A tryptophan on one helix of the target, a bacterial toxin, lay at the center of the site covered by a designed nanobody.

Target sequence: MMAYTLVISPVARDDLKQIYQYGALNWGISRATSYLEHIKEQLWHLTEHPEMGVMRDELLPAMRSLSVDSHVVFYRLQELQVQIVRVLHARQDPQLHIK

Starting nanobody sequence: EVQLVESGGGLVQPGGSLRLSCAASGFTISSYLMSWVRQAPGKGLEWIGRIFKGGTTDYNPSLKSLVTISRDNSKNTLYLQMNSLRAEDTATYYCARVYVDDSLDSTEWRDYPDYWGQGTTVTVSS

A model of the two together, with the target as the first chain:
């Protein structure tokens, strides 16, 4: 069937970089790398399971979220793309970080 | 030198089962995304499924109930278990190593097979 591509927004790339940098400083490079790779793996699963996340239309139209360990991936589906909008810590208020 | 060698194909009756193997050399299979793809005679390539570095799997929804991908890291070998085989499963089956570009410097992540095996042929016939 048709495959989705992954598109990572500039802000989401910064989110992922900050997650790695925080982890490297606090847990060490090995654990930080493994954690980031786990998040990336979940993003890749979305290309075959784009609707596995929970609908979050209250945030923005067509928004979905997927929990990955201590973080939540916010994404939307458009034009056969999984568009990663943000990757926020589960304790962050998405209303304050998604506009 | 990177090589992938599929084996285990052959003639099988409808309803039968078969396990294909893909022996890898020149790299460690647990360090890469690996996939299985097939091509029926006169048809295009059909993606079967993949196994990630961490060991989780994804499958083509139309084949999900019929196939299982696994690997044995100690033998550097990828497997495709196929059950309840039908005539339409007659094809040449390939394993592939998948290059993944998911750098944090990239806005669009890409993947593509960078090495393929020669294929092993499965014929499902009475």
């Amino acid at each position: 069937m048709m495959a989705y591509t992954l598109v990572i927004s500039p802000v989401a790339r910064d989110d992922l970089k900050q997650i790695y940098q925080y982890g490297a400083l606090n847990w060490g490079i090995s654990r930080a790398t493994s954690y980031l790779e786990h998040i990336k793996e979940q993003l890749w699963h979305l290309t075959e399971h784009p609707e596995m996340g929970v609908m979050r239309d209250e945030l923005l139209p067509a928004m979905r979220s997927l929990s990955v360990d201590s973080h939540v991936v916010f994404y939307r589906l458009q034009e056969l793309q999984v568009q990663i909008v943000r990757v926020l810590h589960a304790r962050q208020d998405p209303q304050l970080h998604i506009k | 030198e990177v090589q992938l060698v599929e084996s285990g194909g052959g003639l099988v009756q409808p309803g039968g089962s078969l396990r294909l193997s893909c022996a890898a050399s020149g790299f460690t299979i647990s360090s890469y995304l690996m996939s299985w793809v097939r091509q029926a005679p006169g048809k295009g390539l059909e993606w079967i499924g993949r196994i990630f570095k961490g060991g989780t799997t994804d499958y083509n929804p139309s084949l999900k109930s019929l196939v299982t991908i696994s690997r044995d890291n100690s033998k550097n070998t990828l497997y495709l278990q196929m059950n309840s085989l039908r005539a339409e499963d007659t094809a040449t089956y390939y394993c592939a190593r998948v290059y993944v570009d998911d750098s944090l410097d990239s806005t669009e992540w890409r993947d593509y097979p960078d090495y393929w095996g020669q294929g092993t042929t499965v014929t499902v016939s009475s």

The effect of each substitution was inferred from a model of the complex, so structures and outcomes alike were computed, not measured. Residues were numbered sequentially along each chain, not by an antibody scheme.

The tryptophan, target W44, was surrounded by the binder's R50 and F52 from CDR2, and V100, D102, W109 and D111 from CDR3. CDR2 also met target E41 and H45, while CDR3 paired with a target strand at L6 and I8. Each candidate carried one substitution in the binder and was compared with the template, the best design up to that point.

## Candidate 1: L104D

L104D, in CDR3, was predicted to diminish binding greatly. The leucine had rested against target L16 and K17, and the aspartate variant could not be placed reliably. Although aspartate can pair with lysine, the loss of nonpolar contact probably mattered more.

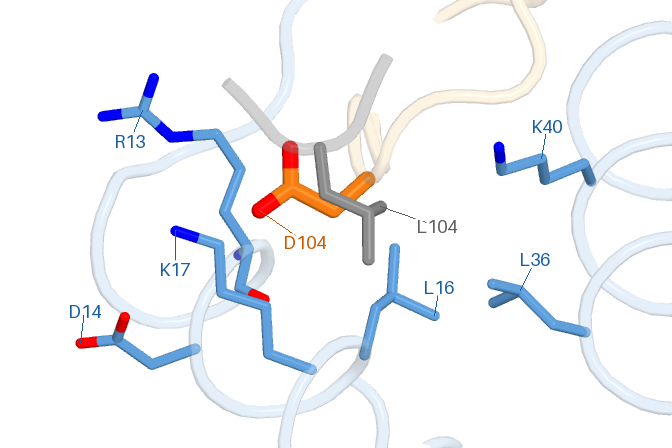
L104D is overlaid on the template's pose, with the old side chain gray, the new one orange and target residues, including L16 and K17, blue. These views use one predicted model apiece and draw its polar contacts as dashes; some don't hold up in repeat predictions, and the text doesn't count them.

## Candidate 2: T56S

With T56S in CDR2, the nanobody was predicted to bind better. Serine kept threonine's hydrogen bonds to target E41 and H45, although binder D105 lost its salt bridge to target K17. Removing the methyl group may have let the hydroxyl fit more comfortably. This candidate became the template.

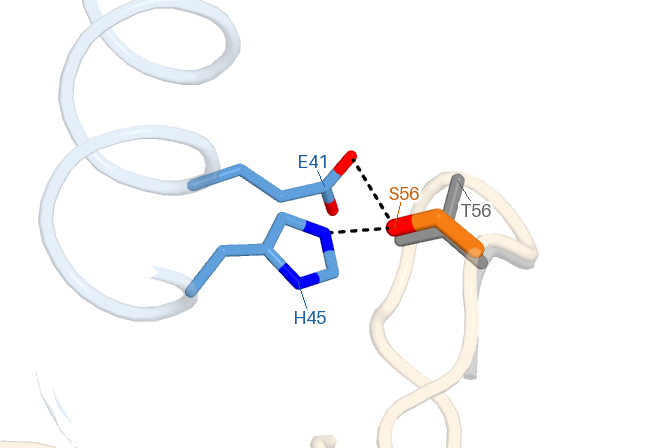
T56S is shown with target E41 and H45.

## Candidate 3: T107I

The CDR3 substitution T107I was predicted to destabilize the complex severely. T107 had formed a backbone hydrogen bond with target I8, but no dependable arrangement emerged with isoleucine. Since isoleucine offers the same backbone groups, that contact alone did not explain the result.

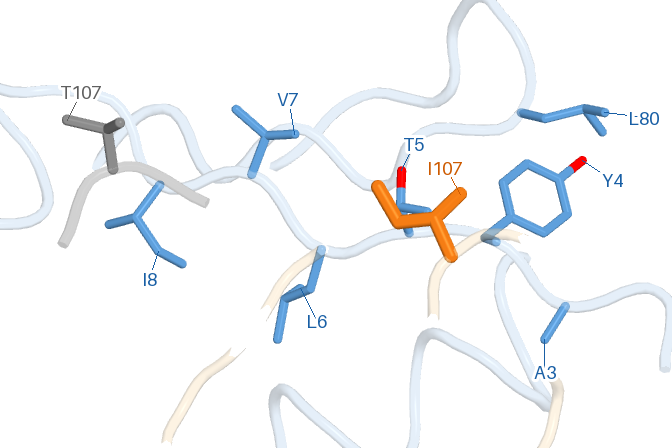
T107I is superimposed on the template's pose near target L6, V7 and I8.

## Candidate 4: F52W

Enlarging an aromatic ring in CDR2 through F52W was predicted to diminish binding sharply. Phenylalanine had nestled among target E41, W44 and H45, whereas the variant's position was uncertain. The space probably could not accommodate the larger indole.

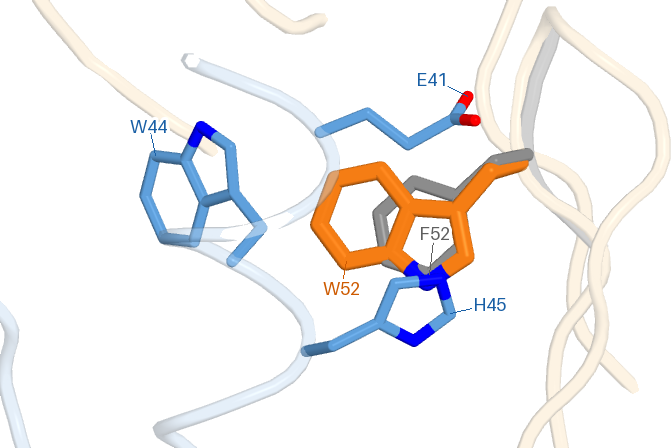
F52W is laid onto the template's pose among target E41, W44 and H45.

## Candidate 5: T57F

T57F, in CDR2, left predicted binding essentially unchanged. Both residues only grazed target H45, suggesting that the added ring found little to pack against. Binder D105 regained its salt bridge to target K17, but the substitution was not kept.

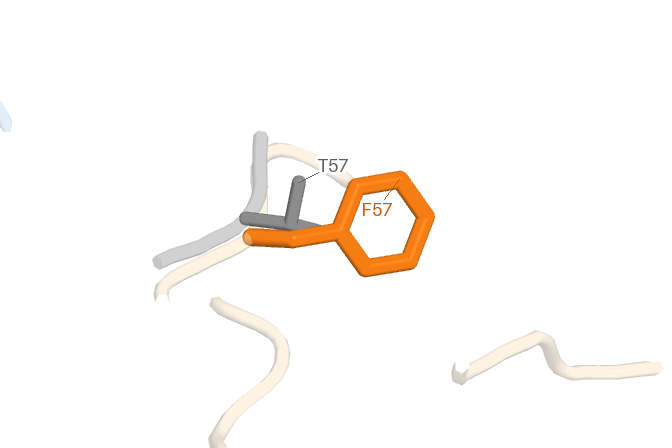
T57F is shown with no target residue near enough to draw.

## Candidate 6: T107E

T107E was predicted to boost binding. Glutamate preserved the backbone hydrogen bond to target I8 and added packing against V7. Elsewhere, binder L104 reached target K40 and binder D105 recovered its salt bridge to target K17, while binder W109 lost contact with target L16.

A flexible, polar side chain may have suited this strand better than branched, nonpolar isoleucine, though the shifts elsewhere could also have contributed. T107E joined T56S in the template.

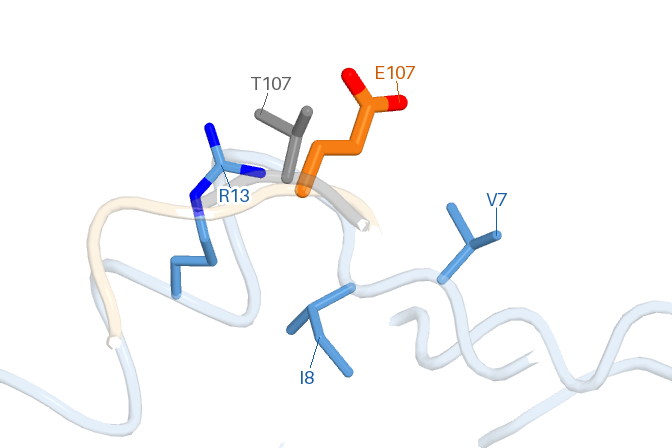
T107E is shown with target V7, I8 and R13.

## Candidate 7: D111M

The candidate carrying D111M in CDR3 was predicted to bind about as well as the template. Methionine lay against target W44 as aspartate had, and binder W109 regained contact with target L16. The negative charge therefore seemed dispensable, but the template retained D111.

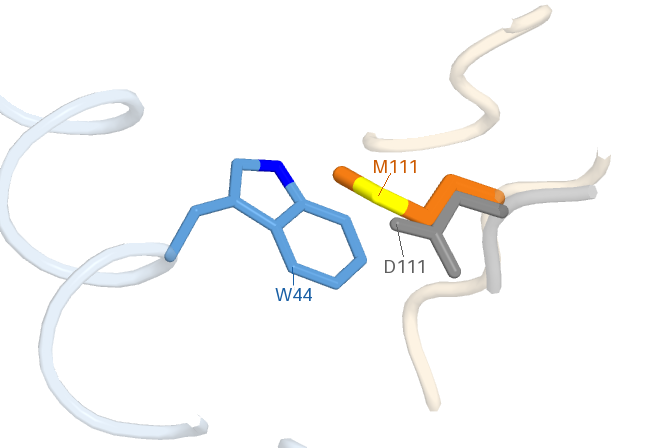
D111M is shown beside target W44.

## Candidate 8: T57N

T57N made no appreciable difference to predicted binding and was set aside. Asparagine, like threonine and phenylalanine, merely brushed target H45. Tolerance of such different side chains suggested a peripheral position.

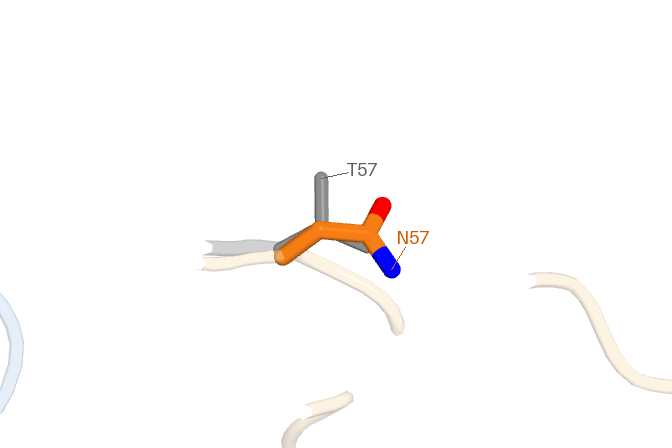
T57N appears without target residues, as none lies close enough.

## Candidate 9: E108K

Reversing a CDR3 charge with E108K was predicted neither to stabilize nor to destabilize the complex appreciably. Glutamate had skimmed target T5, L6 and V7, and lysine skimmed only L6 and V7. Binder S56 regained a hydrogen bond to target E41 that had lapsed in the template. Charge seemed to matter little here, and the template stood.

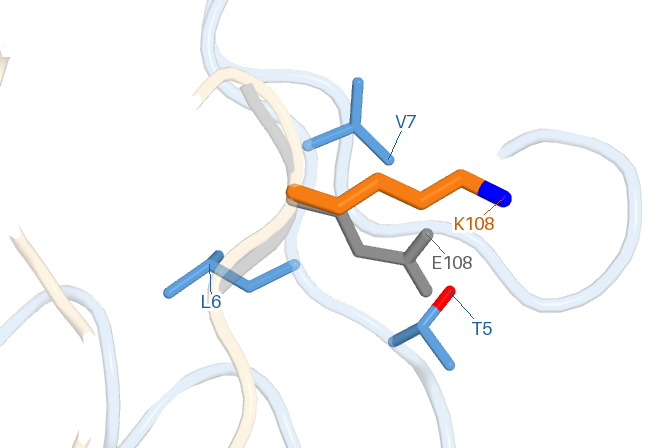
E108K is shown alongside target T5, L6 and V7.

## Candidate 10: S103R

With S103R in CDR3, the nanobody was predicted to bind far worse. Serine had made only glancing contact with target K40, yet the variant had no reliable placement. Arginine's bulk may have disturbed the loop, possibly compounded by its charge near the lysine.

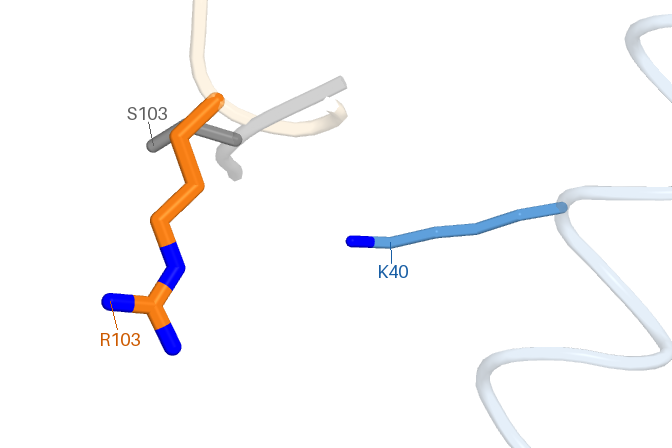
S103R is overlaid on the template's pose beside target K40.

## Candidate 11: R50Q

R50Q, in CDR2, was predicted to destabilize the complex markedly. Arginine had formed hydrogen bonds with target T47 and the backbone of W44, and with glutamine the binding geometry became uncertain. The shorter, neutral side chain probably could not reach the same partners.

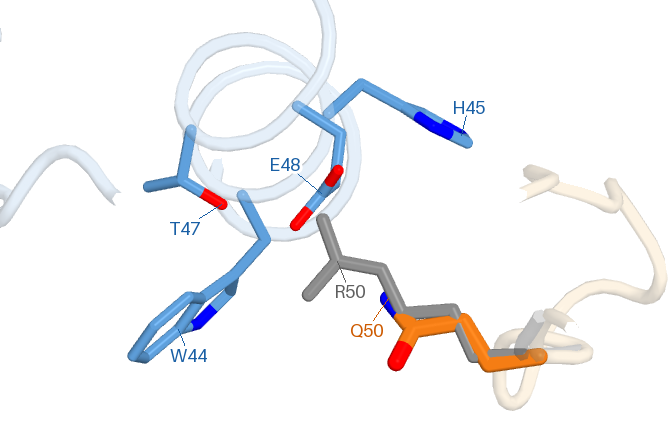
R50Q is set on the template's pose with target W44, H45, T47 and E48.

## Candidate 12: W109R

The CDR3 substitution W109R was predicted to diminish binding drastically. Tryptophan had packed against target L6, I8, K40, L43 and W44 while its backbone bonded to that of L6. No trustworthy pose emerged with arginine, whose charge was presumably ill suited to this largely hydrophobic surface between strand and helix.

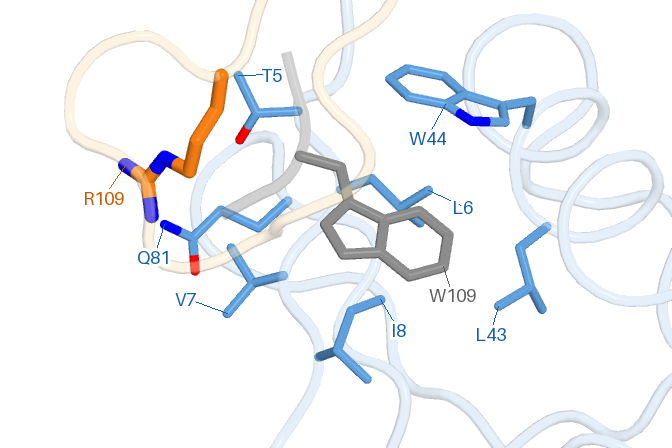
W109R is superimposed on the template's pose near target L6, I8, L43 and W44.

## Candidate 13: G54E

The G54E candidate, altered in CDR2, was predicted to bind much worse. Glycine's backbone had formed a hydrogen bond with target E41, and the variant could not be positioned with confidence. Glutamate may have repelled E41 or strained a turn that needed glycine's flexibility.

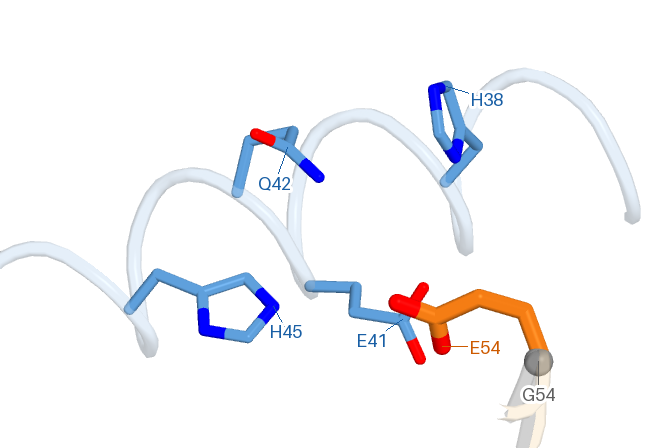
G54E is laid onto the template's pose near target H38, E41, Q42 and H45.

## Candidate 14: S103Q

S103Q was predicted to destabilize the complex greatly. Serine had scarcely touched target K40, but glutamine, like arginine, left the pose unresolved. Because glutamine is neutral, repulsion could not account for both results. A need for a small residue within the loop was the likelier explanation.

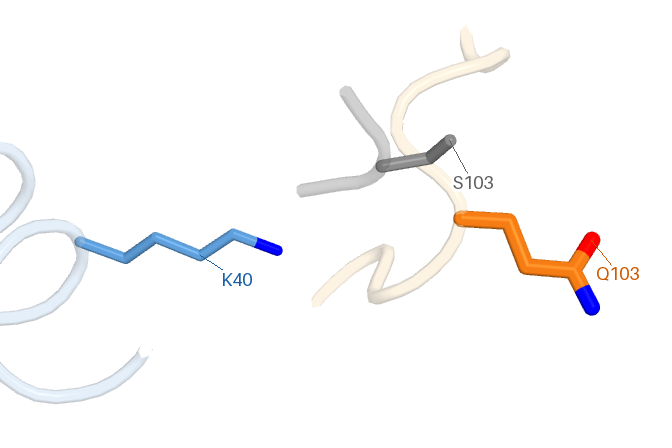
S103Q is overlaid on the template's pose next to target K40.

## Candidate 15: S56L

S56L was predicted to diminish binding steeply. The template's serine had a hydrogen bond to target H45, and the leucine variant gave no dependable geometry. Taken with the threonine result, this suggested a tight, polar spot suited to a small hydroxyl-bearing residue.

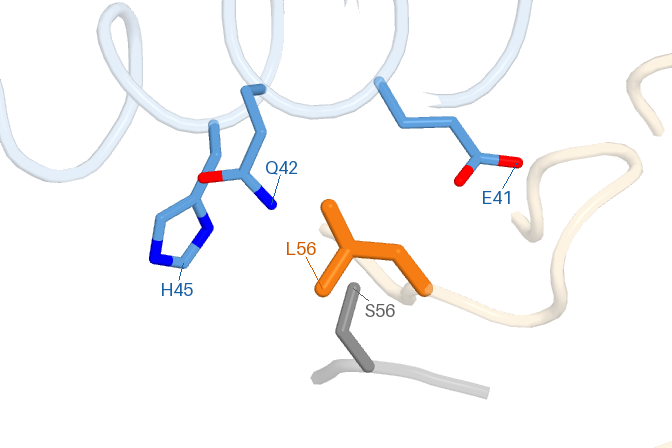
S56L is shown with target E41, Q42 and H45.

## Candidate 16: E108V

E108V was predicted to stabilize the complex, and it was carried into the template. Valine touched target T5, L6 and V7 as lightly as glutamate had, so the contacts did not explain the gain. Valine favors an extended backbone more than glutamate or lysine does, which may have steadied the strand pairing on either side.

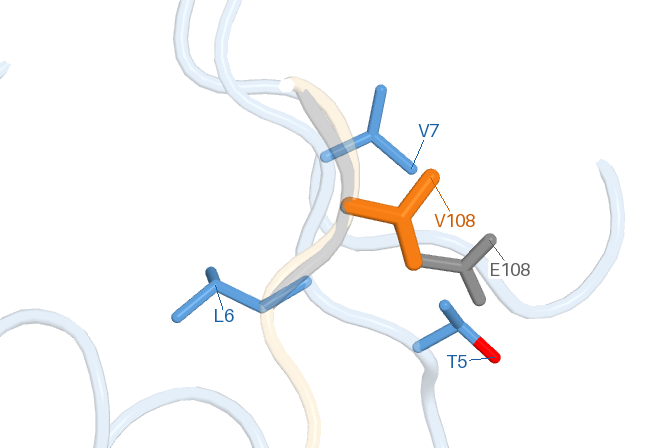
E108V is shown beside target T5, L6 and V7.

## Candidate 17: D111R

With D111R, the nanobody was predicted to bind far worse. Arginine kept the contact with target W44 and formed salt bridges to E41 and E48. Binder R50 also paired with target E48, and binder W109 again reached target L16.

However, R50 lost its hydrogen bonds to target T47 and the W44 backbone, and the binder's framework residue W47 lost its packing against target E48. Since methionine had been tolerated, this rearrangement was a likelier cause than removal of the aspartate. The new salt bridges apparently did not repay the contacts lost.

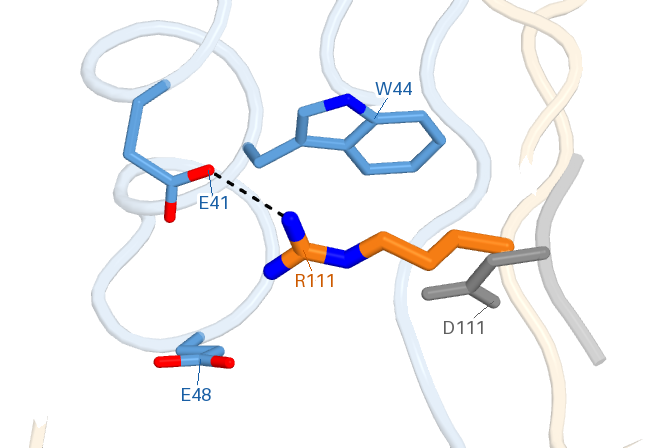
D111R is shown with target E41, W44 and E48.

## The resulting design

Candidate 16, combining T56S, T107E and E108V, ranked best overall. Its interface was modelled with confidence, and it was predicted to bind far better than the starting nanobody.

Final sequence: EVQLVESGGGLVQPGGSLRLSCAASGFTISSYLMSWVRQAPGKGLEWIGRIFKGGSTDYNPSLKSLVTISRDNSKNTLYLQMNSLRAEDTATYYCARVYVDDSLDSEVWRDYPDYWGQGTTVTVSS

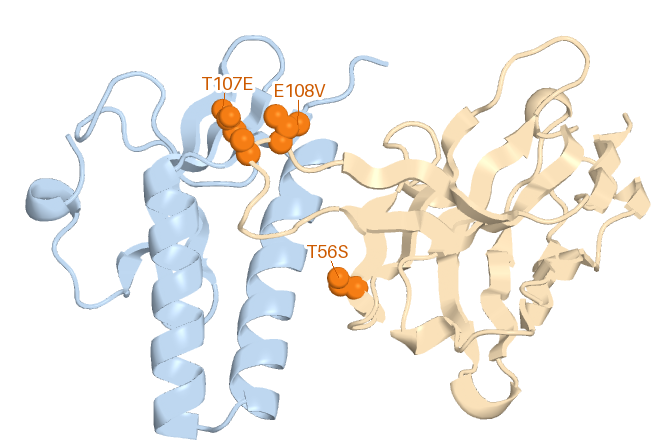
The whole final complex is shown with the target pale blue, the binder pale orange and the side chains of S56, E107 and V108 as orange spheres.

The predictions favored a binder that enclosed target W44, with tryptophan at 109 spanning strand and helix, phenylalanine at 52, and arginine at 50 supplying hydrogen bonds. Around this core, they favored nonpolar leucine at 104 and small residues at G54, S56 and S103. Along the target strand, glutamate at 107 and valine at 108 did best, while position 57 accepted varied side chains. The binder's K53, D102 and D105 formed salt bridges to target E37, K40 and K17, respectively, but were never varied.

The predictions disfavored added bulk at 52, 54, 56 and 103, isoleucine at 107, and the charged replacements tried for L104 and W109. At 111, aspartate or methionine served about equally, but arginine was the side chain to avoid, even though it offered new salt bridges.